Target, the NADH dehydrogenase delta subunit from Pseudomonadota (possibly a single domain of it): MMHARVAALAALALVAGCGLPPQGVTQQDIALYDAAAASLGCSMVTEPDYLAAEIQTGLERQQLLDITAYKLSSGGAVRLPDGGVKLTTGACA

Starting binder, a 114-residue nanobody (VHH): QVQLVESGGGLVQVGGSLRLSCVVSGSVSDRSFIGWYRQAPGKRREMVADIVSASVIEYAGSVKGRFTISRDNAKKTSYLQMNNVKPEDTGVYYCRLFSYGDYWGQGTQVTVSS

In silico complex, binder last:
Amino acid sequence: MMHARVAALAALALVAGCGLPPQGVTQQDIALYDAAAASLGCSMVTEPDYLAAEIQTGLERQQLLDITAYKLSSGGAVRLPDGGVKLTTGACA
Amino acid sequence: QVQLVESGGGLVQVGGSLRLSCVVSGSVSDRSFIGWYRQAPGKRREMVADIVSASVIEYAGSVKGRFTISRDNAKKTSYLQMNNVKPEDTGVYYCRLFSYGDYWGQGTQVTVSS
């Protein structure tokens, strides 16, 4: 059963409560992104980070950038002084 | 290849305003991260403002409420409006484009004088 469906009444609101996911991005895509970021030390900063994430997830660069933006707008990541982002969800919480 | 050219830097008095421009040449996705960074003498380069997607904008805490970043995708240009400038805003300002590559401009000097 999908986690969104398992999150029946209140948990459906929790899944969507931080904002809408990017169009064309599934929950599995976000989970793949989260795992890749965790393997990289929970920061998405440089071109090599995104290249590694592309290889690990099979996602396109634009999808990864869209998920980063989603994480920032939903509170799932914070901005670093060097211009990268640090994830705060999943294994990176 | 992608090139970034900053302009609009110069001398500005404390409390004044200045508008920086960054023109991007070459073919780039409209989903690129485009932003402004600065480096003060003796300090590390830091993010000032960044447009992460079409509508997600982030600011450094030290400039929030004073600076505004915008972009015009048709002109391939990013703007940094600097209002109520302070001495600590002095530095070299760099435009950055990140997408299928990490590109930086040569920088434009901003000097805040009393």

The target site combines a helical face (Glu47, Tyr50 and the stretch from Arg61 to Ser73) with neighbouring strands and loops (Val45, Thr46 and Arg79 to Gly83). The nanobody meets it with all three CDRs and two framework residues, Tyr37 and Met47. Numbering runs sequentially along each chain and follows no antibody scheme.

All structures and outcomes here are computed, and none has been checked by experiment. Each mutant is compared with the parent sequence, meaning the best design up to that point.

## Mutant V52F/E58Q

With these two CDR2 mutations, the modelled interface improves greatly. Binder Val52 touched target Ala69 and Leu72, whereas Phe52 lies against Leu65 and Ala69. Gln58 keeps the old glutamate's contact with target Arg79 and adds Leu72. Elsewhere, binder Arg31 gains a backbone hydrogen bond to Gln62, while Asp50 loses packing against Arg79 and Arg96 loses its bond to the Val45 backbone.

A broad ring plausibly suits this nonpolar helix face, but the gain cannot be split between the mutations. The double mutant becomes the parent sequence.

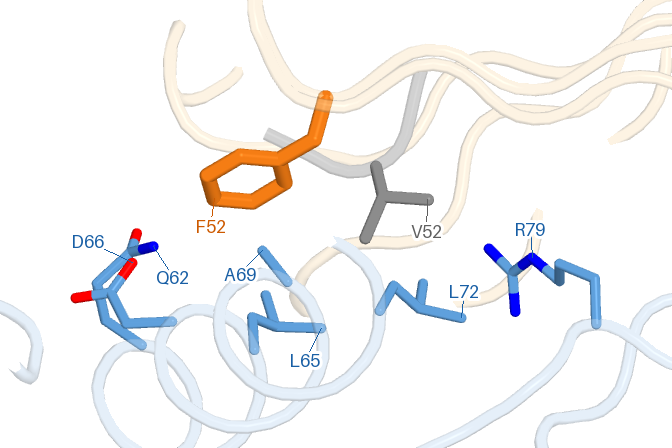
V52F, with the old side chain in gray, the new one in orange, and target residues including Leu65, Ala69 and Leu72 in blue. Here and below, any dashes link polar atoms that lie close in one sampled model; the description keeps to bonds found in a majority of the models.

## Mutant F98L

F98L, in CDR3, is predicted to stabilize the complex. Phe98 touched target Thr46, Glu47, Tyr50 and Leu65, and leucine keeps only the hydrophobic pair, Tyr50 and Leu65. Binder Arg96 regains its bond to the Val45 backbone, Asp102 meets Glu47, and Tyr100 trades packing against Arg61 for a backbone hydrogen bond. The smaller side chain may let the loop settle better. The mutation is carried forward.

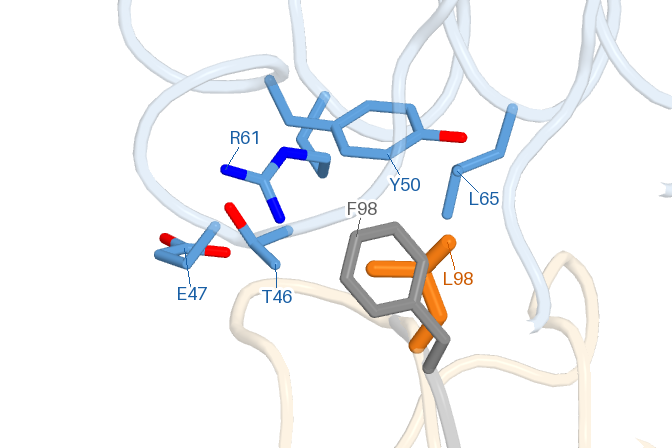
F98L with target Thr46, Glu47, Tyr50, Arg61 and Leu65.

## Mutant Y100F

This CDR3 mutant scores about level with the parent sequence, which is retained. Binder Tyr100 hydrogen-bonded to target Gln62 and, through its backbone, to Arg61. Phe100 keeps only the tyrosine's packing against Gln62, so those bonds appear to contribute little.

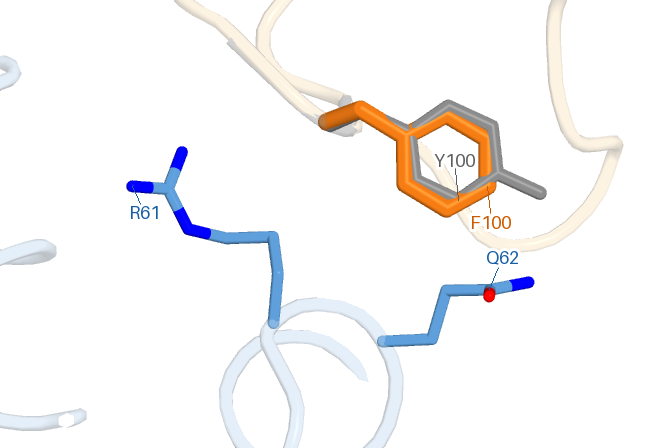
Y100F beside target Arg61 and Gln62.

## Mutant S99N

The modelled interface deteriorates with S99N, and the mutation is dropped. Like serine, this CDR3 asparagine bonds to target Arg61 through its backbone. However, binder Tyr100 swaps its own backbone bond to Arg61 for packing, and Met47 loses target Gly83. The larger side chain may nudge the loop without adding anything useful.

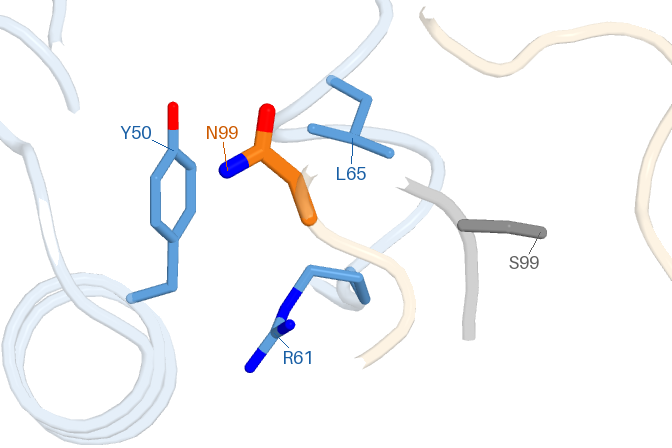
S99N near target Tyr50, Arg61 and Leu65, with the old binder laid onto the new pose.

## Mutant F33D

F33D, in CDR1, is expected to give a much weaker binder. Phe33 covered target Leu65, Thr68, Ala69 and Leu72, and aspartate gives all of this up for a salt bridge to Arg79. Binder Ser29 and Tyr100 also lose hydrogen bonds. The ion pair, along with some new packing elsewhere, apparently cannot repay the loss of hydrophobic cover.

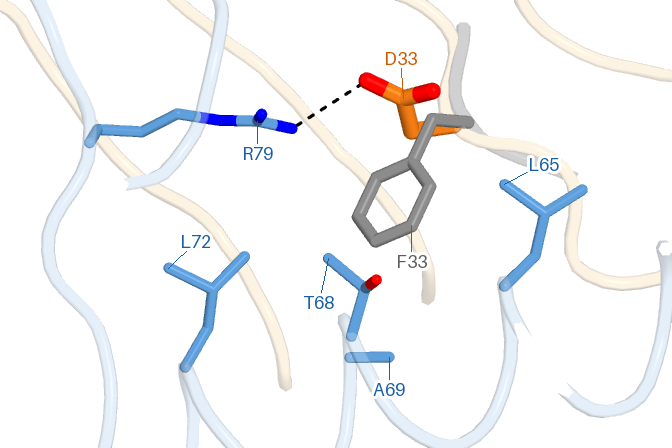
F33D with target Leu65, Thr68, Ala69, Leu72 and Arg79.

## Mutant F33W

Tryptophan at the same position is inferior by the score, so Phe33 stays. Trp33 retains all the phenylalanine's partners and also reaches target Arg79. The contacts do not explain the decline, though the bulkier ring may fit less comfortably.

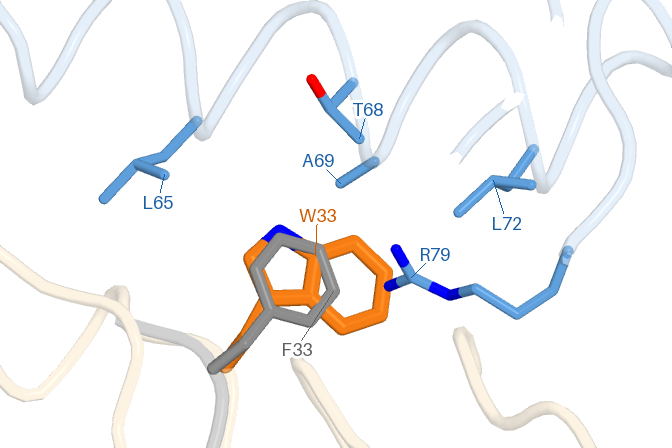
F33W against target Leu65, Thr68, Ala69, Leu72 and Arg79.

## Mutant S29T

The modelled interface is essentially unchanged by S29T in CDR1, and the parent sequence stands. Threonine preserves serine's hydrogen bond to target Gln62 and adds some packing there. Either small hydroxyl side chain seems to serve.

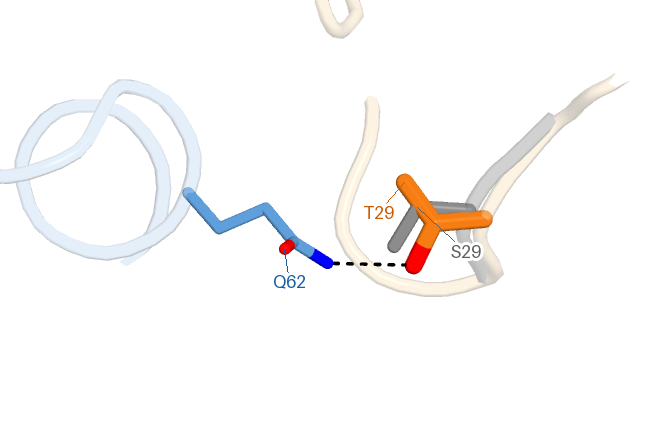
S29T beside target Gln62.

## Mutant F52L

F52L is predicted to destabilize the complex severely and is discarded. Binder Phe52 rested on target Leu65 and Ala69, but the leucine mutant cannot be placed reliably, so its contacts are unknown. Hydrophobic character alone seems insufficient here, and shape probably matters too.

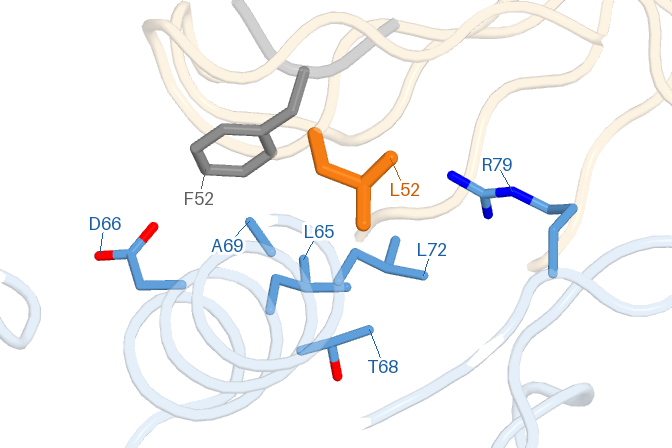
F52L near target Leu65, Ala69 and Leu72.

## Mutant G101L

This CDR3 mutant is far inferior by the score, and Gly101 is kept. Both glycine and leucine only graze target Glu47 and Arg61, so direct contacts offer no explanation. The loop may need a backbone conformation that glycine adopts more easily.

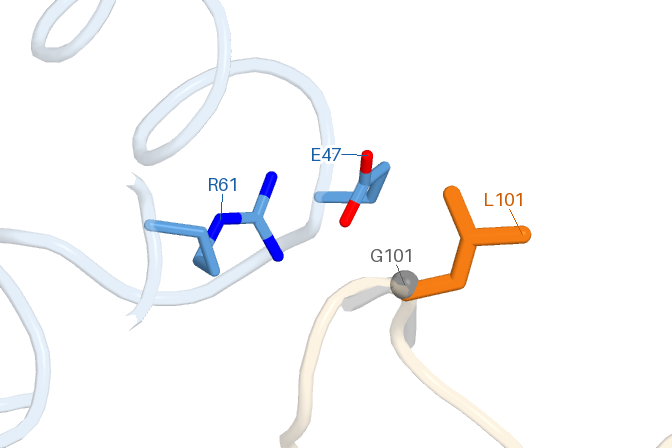
G101L near target Glu47 and Arg61.

## Mutant D50H

A weaker binder is expected from D50H in CDR2, and it is set aside. Asp50 formed a salt bridge with target Arg79. In the mutant, the nanobody docks differently, with His50 touching target Gln56 and bonding to its backbone. The negative charge probably helps anchor the original orientation.

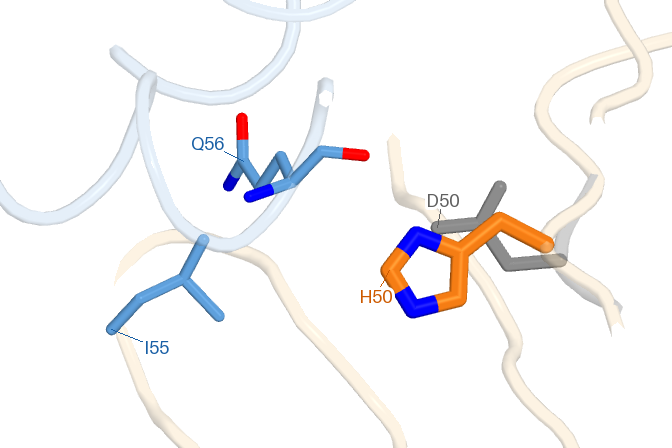
D50H with target Ile55 and Gln56, the old binder laid onto the new pose.

## Mutant S99W

With S99W the modelled interface deteriorates sharply, so serine remains. Trp99 keeps the backbone bond to target Arg61, bonds to the Val45 backbone, and touches Val45, Tyr50, Leu65 and Gly84. Binder Gly101 gains a backbone bond to Glu47, but Tyr100 loses its bond to Arg61 and Asp102 its packing against Glu47. The ring's new contacts may come at the price of distorting CDR3.

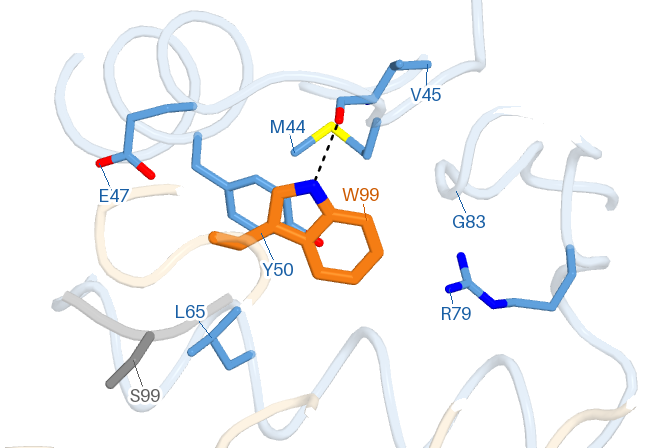
S99W among target Val45, Glu47, Tyr50 and Leu65, with the old binder laid onto the new pose.

## Mutant R96T

R96T, at the base of CDR3, is predicted to destabilize the complex greatly and is not kept. Arginine reached the backbone of target Val45, while the short threonine makes no consistent contact. Binder Phe33 also loses Leu65, and Leu98 loses both Tyr50 and Leu65. This suggests that Arg96 helps hold those hydrophobic residues in place.

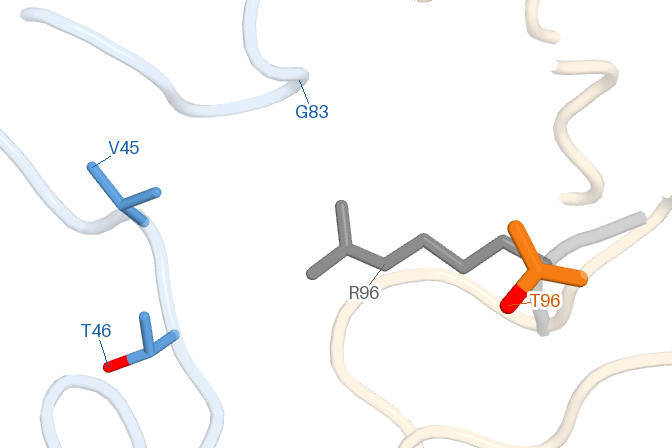
R96T with target Val45, Thr46 and Gly83.

## Mutant F52K

Lysine at binder position 52 is expected to make a far weaker binder, leaving the parent sequence unchanged. No dependable arrangement of the complex emerges. A flexible, charged side chain is presumably a poor substitute for the ring that covered target Leu65 and Ala69.

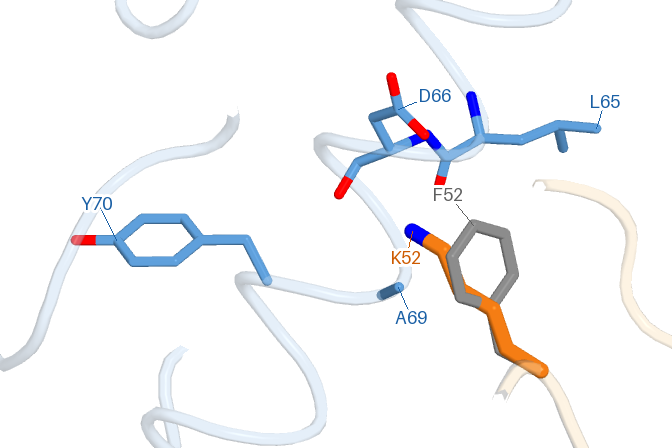
F52K near target Leu65, Asp66, Ala69 and Tyr70, with the mutant laid onto the earlier design's pose.

## Mutant R31W

By the score, R31W in CDR1 is greatly inferior, and it is discarded. Arg31 lay against target Gln62 and formed a salt bridge with Asp66, whereas the mutant's placement is too uncertain to interpret. Tryptophan cannot pair with the aspartate, and its bulk may also be a problem.

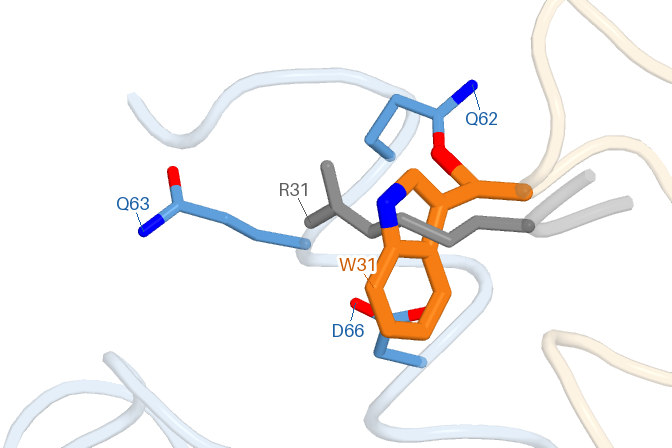
R31W near target Gln62, Gln63 and Asp66.

## Mutant S99F

S99F is predicted to destabilize the complex and is not adopted. The backbone bond from position 99 to target Arg61 survives, but binder Tyr100 loses its own and Asp102 loses packing against Glu47. Further away, Val56 shifts from target Ala69 to Ser73, and Phe33 reaches Arg79. Asparagine, tryptophan and phenylalanine all fare worse than serine, suggesting that the loop prefers a small residue here.

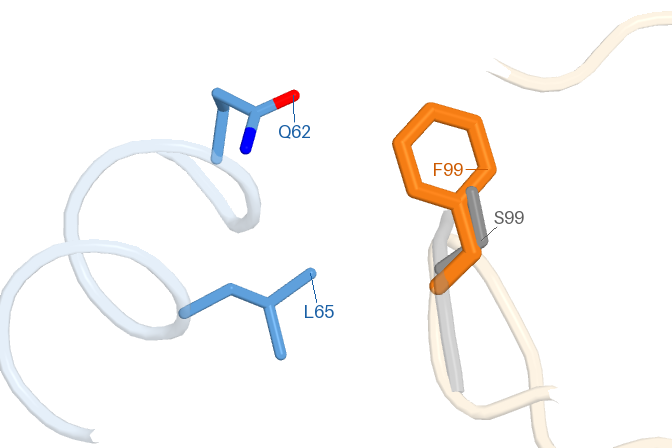
S99F with target Gln62 and Leu65.

## Mutant Y100D

Y100D leaves the modelled interface about as good as before, and the parent sequence is retained. Aspartate only brushes target Arg61, giving up the tyrosine's backbone bond to it and the contacts with Gln62. Position 100 thus looks tolerant, and losing that same backbone bond is unlikely to be the whole explanation for the position 99 mutants.

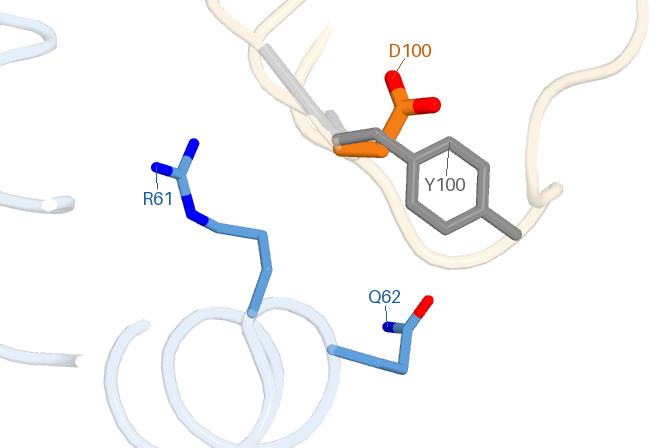
Y100D beside target Arg61 and Gln62.

## Mutant Q58D

This CDR2 mutant is expected to be a stronger binder. Gln58 touched target Leu72 and Arg79. Asp58 leaves Leu72 but stays against Arg79 and forms a salt bridge with it. Binder Asp50 regains packing against that arginine, and Val56 picks up Leu72.

The starting glutamate had the same charge but made no such bridge, so the shorter side chain may position its carboxylate better. The mutant becomes the parent sequence.

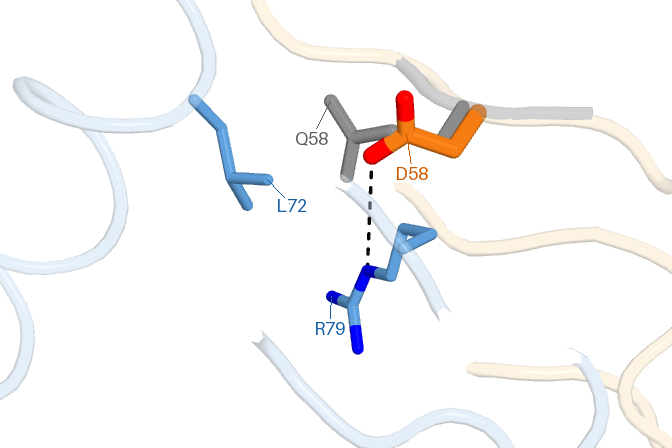
Q58D with target Leu72 and Arg79.

## Mutant F52S

The modelled interface deteriorates heavily with F52S, and Phe52 stays. The nanobody takes a different position, in which Ser52 has no stable partner on the target. Serine is probably too small and polar to cover target Leu65 and Ala69 as the ring did.

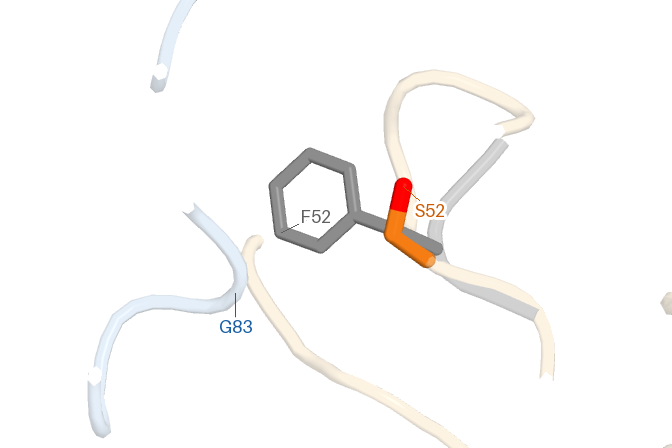
F52S with target Gly83, the old binder laid onto the new pose.

## Mutant L98Q

L98Q is far inferior by the score and is dropped. Leu98 sat against target Tyr50 and Leu65. The mutant docks differently, with Gln98 hydrogen-bonding to target Arg79 and the Pro81 backbone. Since both phenylalanine and leucine support the original arrangement, this site seems to need a nonpolar side chain.

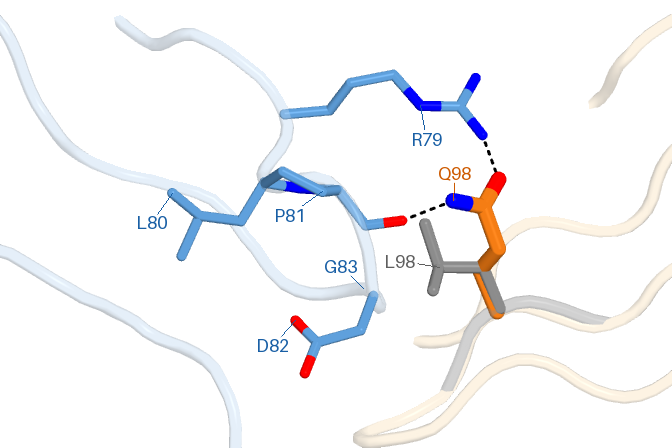
L98Q with target Arg79, Pro81 and their neighbours, the old binder laid onto the new pose.

## The resulting design

The best design carries V52F/E58D/F98L relative to the start. Its interface is modelled with confidence, and it is expected to be a much stronger binder than the starting nanobody.

Final sequence: QVQLVESGGGLVQVGGSLRLSCVVSGSVSDRSFIGWYRQAPGKRREMVADIFSASVIDYAGSVKGRFTISRDNAKKTSYLQMNNVKPEDTGVYYCRLLSYGDYWGQGTQVTVSS

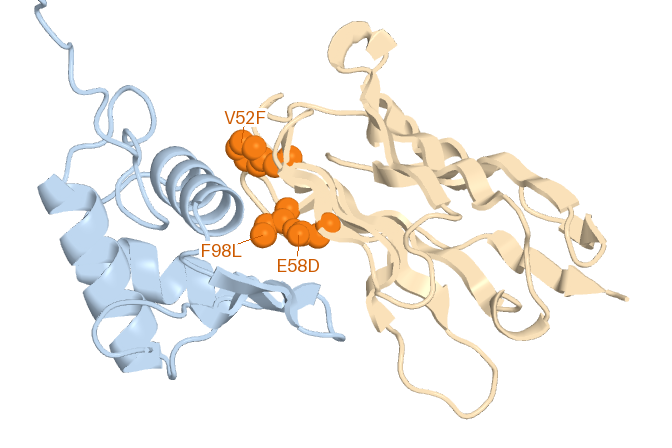
The whole final complex, with the target in pale blue, the binder in pale orange, and side chains that differ from the start as orange spheres.

## What the target wants

The predictions favor well-fitted hydrophobic cover for the helical face around target Tyr50, Leu65, Thr68, Ala69 and Leu72. Binder Phe33, Phe52 and Leu98 provide it, with Val56 alongside. Size matters as well as hydrophobicity: phenylalanine outperforms tryptophan at 33 and leucine at 52, while leucine outperforms phenylalanine at 98.

Around this patch, the models favor complementary charges, with binder Asp50 and Asp58 facing target Arg79 and binder Arg31 facing target Asp66. They also favor the long Arg96, which reaches the target Val45 backbone, and small residues at CDR3 positions 99 and 101. Framework Tyr37 and Met47 contact the Arg79 to Gly83 stretch but are not varied. Position 29 accepts serine or threonine, and position 100 tolerates both aromatic and acidic side chains.

The predictions argue against polar or charged residues at 33, 52 and 98, bulk at 99 and 101, and loss of the charged side chains at 31, 50 and 96. Extra contacts from one enlarged residue are no guarantee of a better modelled interface.